# Tuning an antibody against an ArnR1-like winged helix protein

The target is an ArnR1-like winged helix-turn-helix domain-containing protein from Nitrososphaerota, possibly a single domain of it. The binder is an antibody Fv.

Target sequence: MIDDVSKAILRKLFYDNRIGKKHISLENLKTGFPSHLKGDVDKKLKKLVKENLILQHPTSYGPQYALNPQRVQEVIDILNDNK

Starting antibody: VH: QITLKESGPTLVKPTQTLTLTCSFSGFSLSSSDVPVGWIRQPPGKALEWLALIFGLGPKVHTTSLKTRLTISKDTSKNQVVLTMTNMDPVDTATYYCARIVRGGDDDDYGFDIWGQGTTVTVSS VL: ELVLTQPPSVSAAPGQKVTISCSGSSSNVGLDGVSWYQQLPGTAPKLLIYDANKRASGIPDRFSGSKSGTSATLGITGLQTGDEADYYCGTLSFLSPDYVFGGGTELTVL

A model of the two together, with the target as the first chain:
Amino acid sequence: MIDDVSKAILRKLFYDNRIGKKHISLENLKTGFPSHLKGDVDKKLKKLVKENLILQHPTSYGPQYALNPQRVQEVIDILNDNK
Amino acid sequence: QITLKESGPTLVKPTQTLTLTCSFSGFSLSSSDVPVGWIRQPPGKALEWLALIFGLGPKVHTTSLKTRLTISKDTSKNQVVLTMTNMDPVDTATYYCARIVRGGDDDDYGFDIWGQGTTVTVSS
Amino acid sequence: ELVLTQPPSVSAAPGQKVTISCSGSSSNVGLDGVSWYQQLPGTAPKLLIYDANKRASGIPDRFSGSKSGTSATLGITGLQTGDEADYYCGTLSFLSPDYVFGGGTELTVL
């Protein structure tokens, strides 16, 4: 089950084309989220990485994130509003 | 140079289905994840976003019109297509297609290239 | 549901400065990704500002953007008669997956 904050994270990564090797920092990922939800972003991001929908890439400036290219179709199915 | 052009009927009767096509020049939909959207503007009124399709397939529709709208892409024709069912005189508007600008490290959410628009009148 | 509120009209003399505000309807709105559009009479909208404060390609630096809290501002200095247009703010909500335009502001240069 994917909650609204988790969907918003996946949506932002997809909208910004952060797939595979095109990473985003945690700070930039949180941009555009309301301040009261930024803590939830941390929690949900950890869960999405654990579920392998998001890849975490270590860098000298901290971890960066991208959608798992092997799971992009599953992300597309989650994000479609199924009209 | 990248250009977008809307095409479709200029006059539609109430209850009919409107199909609009956005054709791309200078850019390939098959090789891109560039989001494309549709926006309308009734005469003398504000811009209203309708739908967005991402290059890899996700679709988003404005909540108020979600059941009436279908957005799709036809990569063989380099086109994005909007279908709107059960047209009504209040749907009379200029319809634009536009693409979302992409940034490097930052989030970009603006429509940077617009078509010229096509005016659709819904009347008996 | 996100609503972006703009003043219906603003005016100023040539050479002056004007600001146009864009306010979100709820505290769950992040305006970090606000864009601004100019629509000259009879034409398609043109992107001026994206990501709240970045100028689109070819846009002169007398157009500027800023944000604070749930509000964003477009600033125009050195007003010219050619700046007379409608101006729209817009943003994408990741939580309610809608793109939303403000109601528009008619700028008159007197």
């Amino acid at each position: 089950m994917i909650d609204d904050v988790s969907k918003a994270i996946l949506r932002k990564l997809f909208y910004d084309n952060r797939i595979g090797k095109k990473h985003i920092s945690l700070e930039n990922l949180k941009t555009g989220f309301p301040s009261h939800l930024k803590g939830d972003v941390d929690k949900k991001l950890k869960k999405l990485v654990k579920e392998n929908l998001i890849l975490q890439h270590p860098t000298s400036y901290g971890p960066q994130y991208a959608l798992n290219p092997q799971r992009v179709q599953e992300v597309i199915d989650i994000l479609n509003d199924n009209k | 140079q990248i250009t977008l052009k809307e095409s479709g009927p200029t006059l539609v009767k109430p209850t009919q289905t409107l199909t609009l096509t956005c054709s791309f020049s200078g850019f390939s939909l098959s090789s891109s994840d560039v989001p494309v959207g549709w926006i309308r503007q009734p005469p003398g009124k504000a811009l209203e976003w309708l739908a967005l399709i991402f290059g890899l397939g996700p679709k988003v529709h404005t909540t108020s019109l979600k059941t009436r709208l279908t957005i799709s892409k036809d990569t063989s024709k380099n086109q994005v297509v909007l279908t709107m069912t059960n047209m009504d005189p209040v749907d009379t508007a200029t319809y634009y297609c536009a693409r979302i600008v992409r940034g490097g490290d930052d989030d970009d959410y603006g429509f940077d290239i617009w078509g010229q628009g096509t005016t659709v009148t819904v009347s008996s | 549901e996100l609503v972006l509120t703009q003043p219906p009209s603003v005016s100023a003399a040539p050479g002056q400065k004007v600001t146009i505000s864009c306010s979100g309807s709820s505290s769950n709105v992040g305006l970090d990704g606000v864009s601004w559009y100019q629509q000259l009479p009879g034409t398609a909208p043109k992107l001026l500002i994206y990501d709240a404060n970045k100028r689109a390609s070819g846009i002169p630096d007398r157009f500027s953007g800023s944000k604070s809290g749930t509000s964003a501002t477009l600033g125009i200095t050195g007003l010219q008669t050619g700046d007379e247009a409608d101006y729209y703010c817009g943003t994408l909500s990741f939580l309610s997956p809608d793109y939303v335009f403000g109601g528009g502001t008619e700028l008159t240069v007197l």

The site combines helices and loops. It offers aromatic and nonpolar surface at F14, Y15, P34 and I76, among charged residues such as R11, D16, R18, D81 and K83.

Antibody residues carry H: for the heavy chain or L: for the light chain, and unprefixed residues are the target's. Numbering runs sequentially along each chain, without an antibody scheme. Each mutant is made from and compared with the parent, the best design so far. All structures and binding changes here are computational predictions, not experimental observations.

## 1. H:P58N + H:D106Y

What happens with asparagine in CDR-H2 and tyrosine in CDR-H3?

Prediction: The mutant ranks worse and is dropped. In the parent, H:P58 rests against F14 and I76, while H:D106 grazes R18. The mutant cannot be placed reliably, so its contacts are unknown. Polar asparagine may suit that nonpolar patch poorly, but either mutation could be responsible.

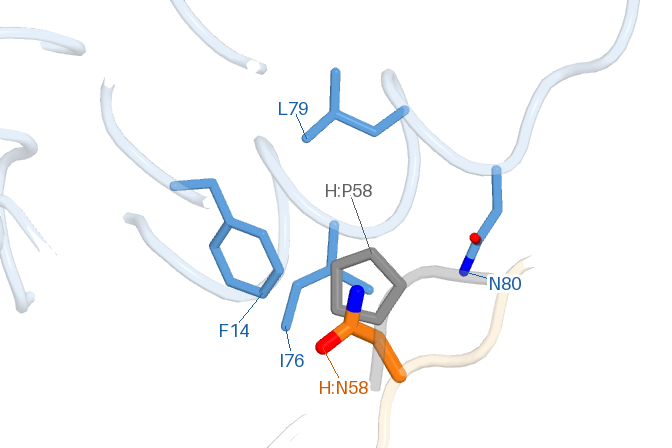
H:P58N beside F14, I76, L79 and N80, with the old side chain gray, the new one orange and target residues blue. Here and below, any dashes link polar atoms that lie close in one sampled model; the description keeps to bonds found in a majority of the models.

## 2. L:P97G

How does trading a rigid CDR-L3 proline for glycine fare?

Prediction: It ranks far better and becomes the parent. Proline lies against R11, whereas glycine hardly reaches it. However, the L:L95 backbone gains a hydrogen bond to R11, and H:Y109 gains hydrogen bonds to the backbones of Y15 and D16. A smaller, more flexible residue plausibly lets the surrounding loops settle into these bonds.

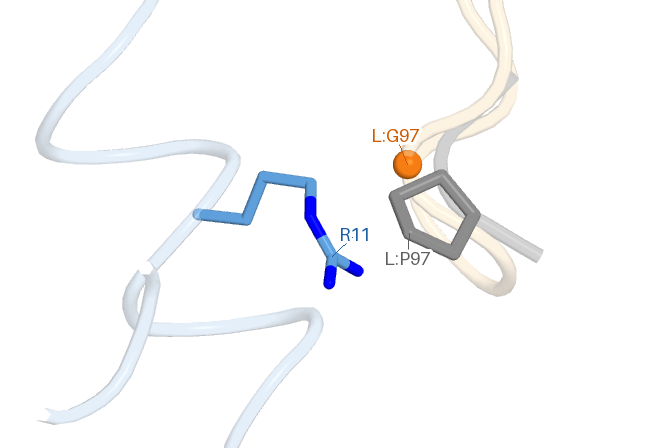
L:P97G beside target R11.

## 3. H:F54I + H:H61K

What if isoleucine and lysine replace ring-bearing residues in CDR-H2?

Prediction: The ranking is about level, so the parent stays. Isoleucine keeps phenylalanine's contacts with F14 and Y15. Lysine gives up histidine's hydrogen bonds to D81 and contact with K83, and only brushes N82. Other links to D81 disappear, while H:L52 meets Y15 and H:P58 meets L79, so gains may offset losses.

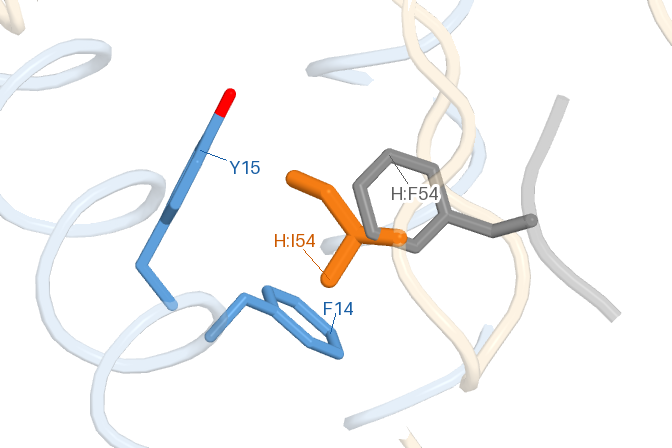
H:F54I with target F14 and Y15.

## 4. H:F54L

What does leucine do at H:54, with nothing else changed?

Prediction: The calculation disfavors it, and H:F54 stays. Leucine holds Y15 but loses F14, and H:K66 loses its bonds to D81 and K83. Since isoleucine reaches both aromatic residues in mutant 3, spanning them may matter more than having a ring, although that mutant carries a second mutation.

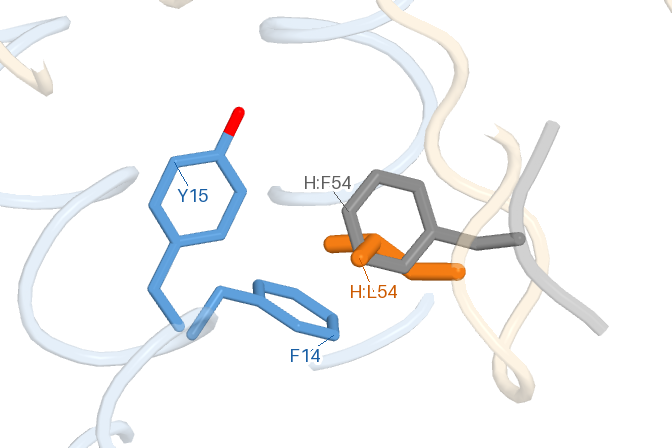
H:F54L with target F14 and Y15.

## 5. H:D33N

Does removing a negative charge from CDR-H1 matter?

Prediction: The mutant ranks better and is carried forward. Aspartate has no lasting target contact, while asparagine lightly touches F14. Elsewhere, L:D32 gains a hydrogen bond to the G32 backbone and L:L95 loses contact with F33. A neutral amide is probably easier to accommodate beside an aromatic ring than a carboxylate.

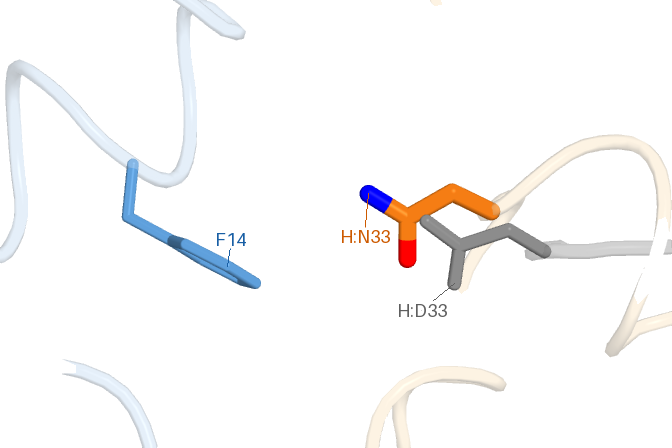
H:D33N near target F14.

## 6. L:D32G + L:S93T

What comes of glycine in CDR-L1 together with threonine in CDR-L3?

Prediction: The pair ranks about the same and is not kept. Glycine loses aspartate's close fit against T31 and G32 and its hydrogen bond to the G32 backbone. Threonine, like serine, only skims R11. A new salt bridge between H:D106 and R18 may compensate.

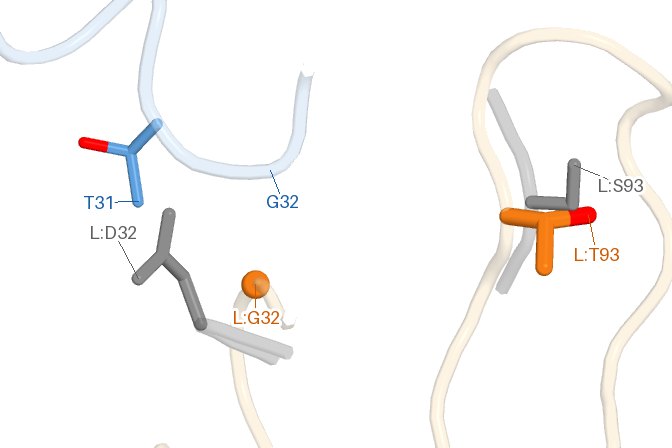
L:D32G + L:S93T with target T31 and G32.

## 7. H:D106E + L:G97P

What if a CDR-H3 acid lengthens while proline returns to CDR-L3?

Prediction: This combination is disfavored by the calculation, leaving the parent in place. Neither acid at H:106 holds a steady contact. Proline again presses against R11, and L:L95 picks up A8. Mutant 2 makes proline the likelier cause, suggesting that closer contact here does not repay a stiffer loop.

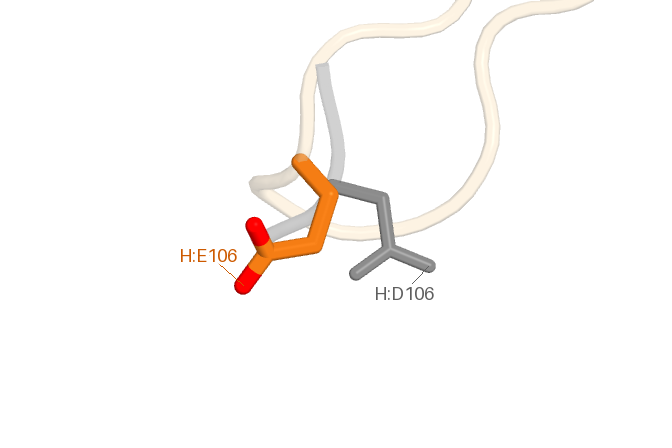
H:D106E, with no target residue close enough to draw.

## 8. H:D105L

How does a nonpolar side chain fare in the acidic stretch of CDR-H3?

Prediction: The ranking hardly moves, and the parent stays. Aspartate grazes R18 and K22, while leucine finds no stable partner. Salt bridges form from H:D106 to R18 and from H:D107 to K12, but H:D106 also approaches the like-charged D16. The loop seems to rearrange without net benefit.

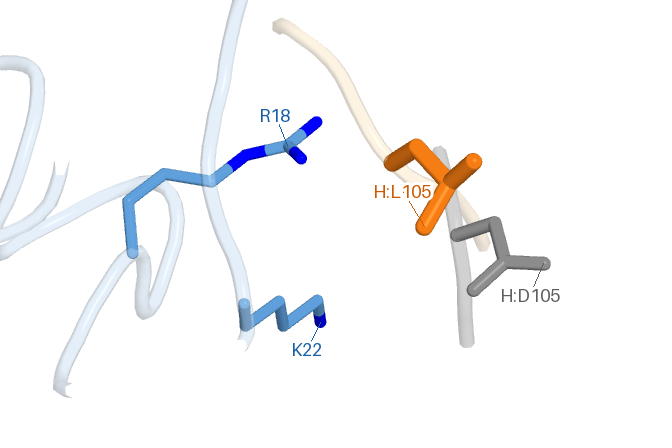
H:D105L near target R18 and K22.

## 9. L:V29I + L:G30S

What follows from slightly enlarging neighboring CDR-L1 residues?

Prediction: The calculation favors the pair, which joins the parent. Isoleucine, like valine, only brushes P34, but serine sits against G32 and F33 where glycine scarcely reaches G32. Framework residues H:K66 and H:T70 also gain contact with K83. Serine may fill a small gap beside the target loop, though its contribution is not isolated.

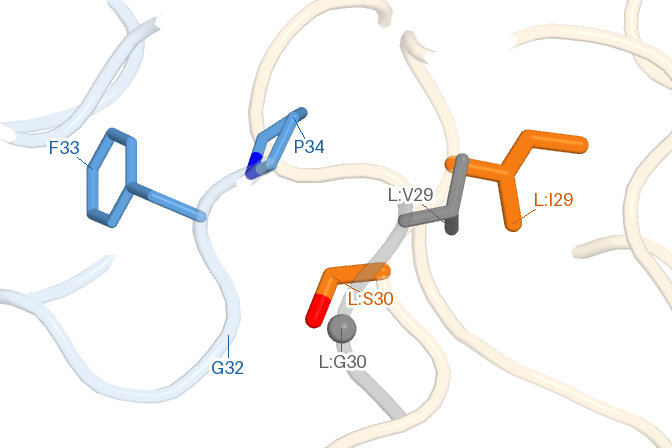
L:V29I + L:G30S with target G32, F33 and P34.

## 10. H:D106E

What does the longer acid do by itself?

Prediction: It ranks level with the parent and is left out. Aspartate's faint contact with R18 gives way to no steady contact. This supports the inference that proline causes the setback in mutant 7.

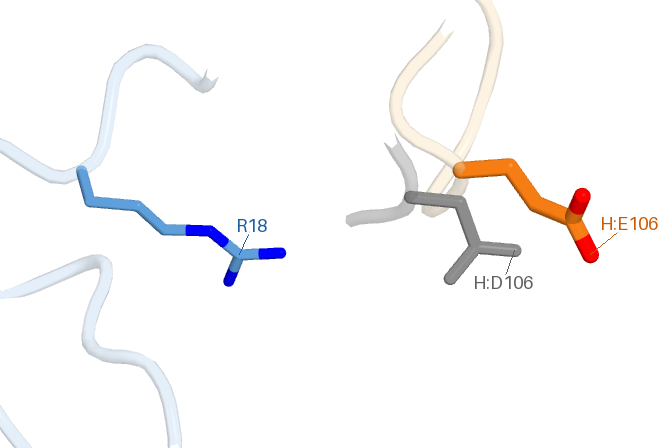
H:D106E near target R18.

## 11. H:P58L + L:G33L

What happens when leucine enters both CDR-H2 and CDR-L1?

Prediction: This mutant ranks better and becomes the parent. H:L58 keeps proline's contacts with F14 and I76 and extends to Y15, L79 and N80. L:L33 lies against T31 and G32, where glycine has no steady partner. Both leucines appear to cover more target surface, largely nonpolar in the case of H:L58, but the credit cannot be divided.

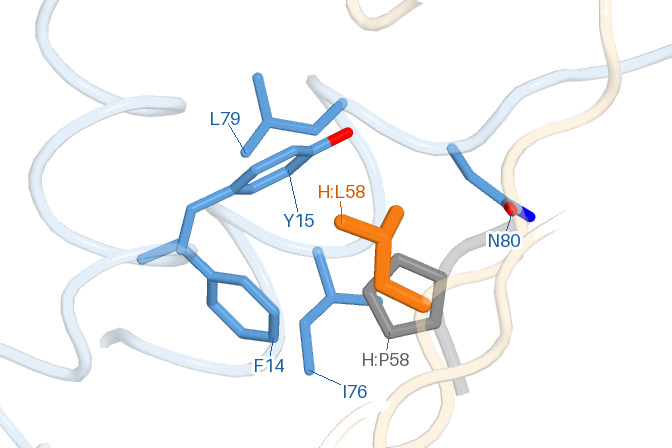
H:P58L among target F14, Y15, I76, L79 and N80.

## 12. H:D106E

Does glutamate behave differently with those leucines in place?

Prediction: The ranking is essentially unchanged, and aspartate stays. Neither side chain engages the target consistently, so extra length with the same charge seems to offer little.

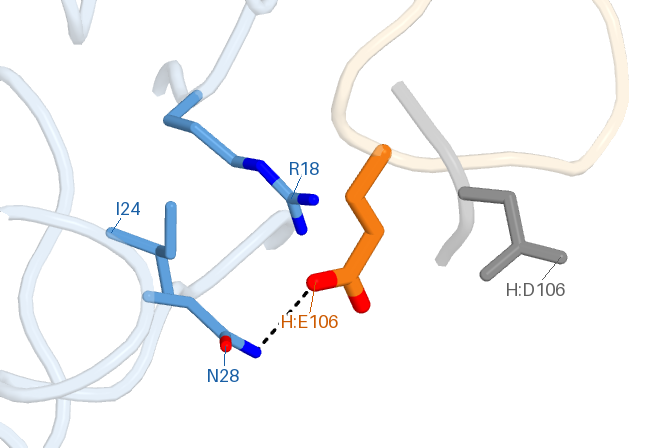
H:D106E with target R18, I24 and N28.

## 13. H:G57D + L:S96A

What about adding an acid to CDR-H2 and removing a hydroxyl from CDR-L3?

Prediction: The calculation has no clear preference, so the parent remains. Aspartate brushes I76 and N80, where glycine makes no lasting contact. Alanine grazes R11 just as serine does. Both positions appear peripheral.

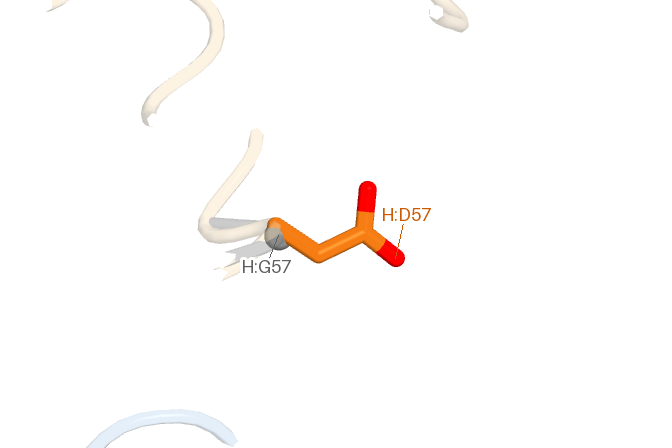
H:G57D, with no target residue near enough to show.

## 14. L:L95I

Does the branching of this CDR-L3 side chain matter?

Prediction: Isoleucine ranks about equal to leucine and is not adopted. Both nestle against P34 and L37 and hydrogen-bond to R11 through the backbone. This nonpolar patch apparently accepts either shape.

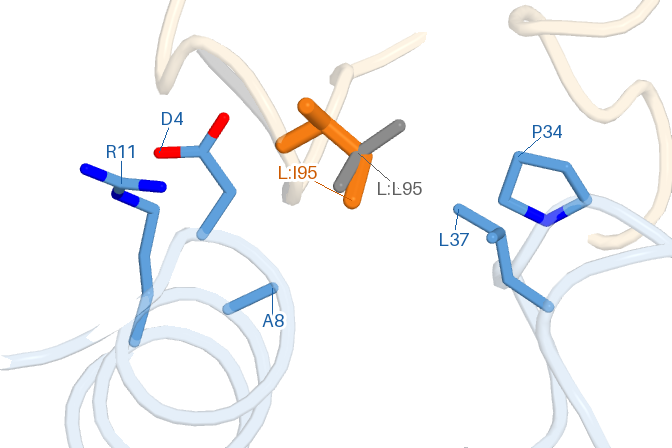
L:L95I with target D4, A8, R11, P34 and L37.

## 15. H:D106E + L:L95I

What do these conservative mutations do together?

Prediction: They rank alongside the parent, which is retained. Glutamate forms a salt bridge to R18 that aspartate lacks, but H:D107 loses its own, suggesting a simple exchange of partners. Isoleucine keeps L37 and the backbone bond to R11 while losing P34.

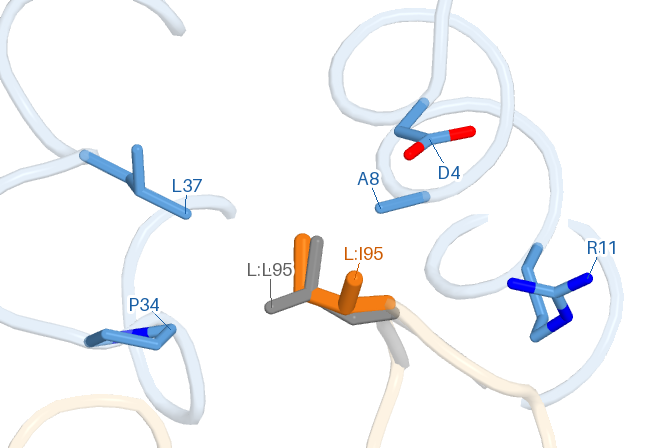
L:L95I amid target D4, A8, R11, P34 and L37.

## 16. H:V60A + L:S96E

How does a smaller CDR-H2 residue combine with an acid in CDR-L3?

Prediction: There is little change in rank, and neither is kept. Both positions touch the target only lightly before and after, and glutamate forms no salt bridge with nearby R11. H:H61 loses its hydrogen bonds to D81, perhaps balanced by new contacts from H:G57 to N80, L:F94 to A8 and L:L95 to D4.

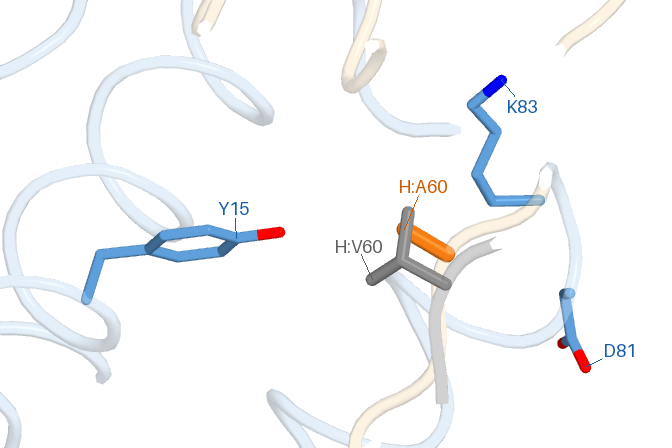
H:V60A near target Y15, D81 and K83.

## 17. H:S31T

What does an extra methyl group in CDR-H1 bring?

Prediction: The mutant ranks much like the parent and is set aside. Neither serine nor threonine contacts the target steadily. L:F94 gains contact with A8, without evident benefit.

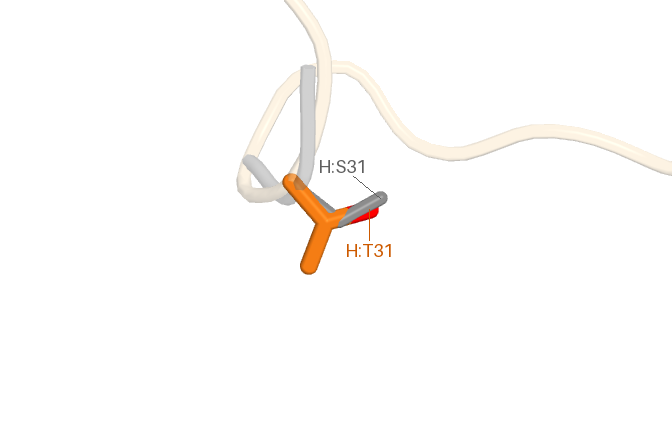
H:S31T, with no target residue within drawing range.

## 18. H:R102W

What if tryptophan replaces an arginine in CDR-H3?

Prediction: The calculation rates them about equally, so arginine stays. Both hydrogen-bond to the Y15 backbone. Tryptophan also leans on D16 and N17, but L:F94 loses contact with Y15, which may cancel the gain.

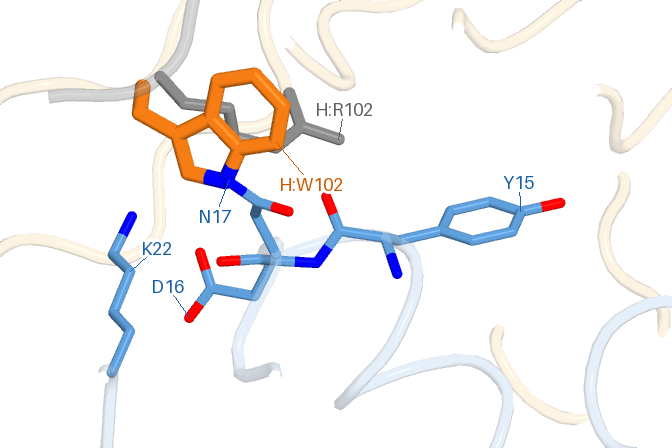
H:R102W with target Y15, D16, N17 and K22.

## The resulting design

The best design is mutant 11, carrying H:D33N + H:P58L + L:V29I + L:G30S + L:G33L + L:P97G. It ranks far better than the starting antibody, and its interface is predicted with confidence.

Final sequence: VH: QITLKESGPTLVKPTQTLTLTCSFSGFSLSSSNVPVGWIRQPPGKALEWLALIFGLGLKVHTTSLKTRLTISKDTSKNQVVLTMTNMDPVDTATYYCARIVRGGDDDDYGFDIWGQGTTVTVSS VL: ELVLTQPPSVSAAPGQKVTISCSGSSSNISLDLVSWYQQLPGTAPKLLIYDANKRASGIPDRFSGSKSGTSATLGITGLQTGDEADYYCGTLSFLSGDYVFGGGTELTVL

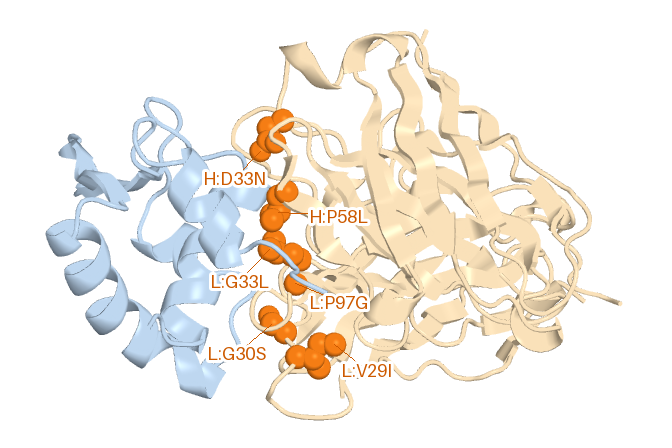
The whole final complex, with the target pale blue, the antibody pale orange and side chains that differ from the start as orange spheres.

## What does this target want from a binder?

The predictions favor nonpolar cover over F14, Y15, I76 and L79. That means a side chain at H:54 that spans F14 and Y15, leucine at H:58, and neutral asparagine rather than aspartate at H:33. Along the target loop from T31 to F33, they favor serine at L:30 and leucine at L:33. The support for H:58, L:30 and L:33 comes only from paired mutations.

The largest computed gain comes from glycine at L:97, which seems to help other residues hydrogen-bond to R11, Y15 and D16. Around it, the modelled interface uses aromatic L:F94 and H:Y109 against Y15, and leucine or isoleucine at L:95 against P34 and L37. Polar contacts from H:H61 and the heavy framework hold D81 and K83.

The predictions argue against proline at L:97, leucine at H:54 and the combination H:P58N + H:D106Y. Lengthening the acid at H:106 or adjusting peripheral positions brings little predicted benefit, and a new contact is best judged alongside whatever is lost elsewhere.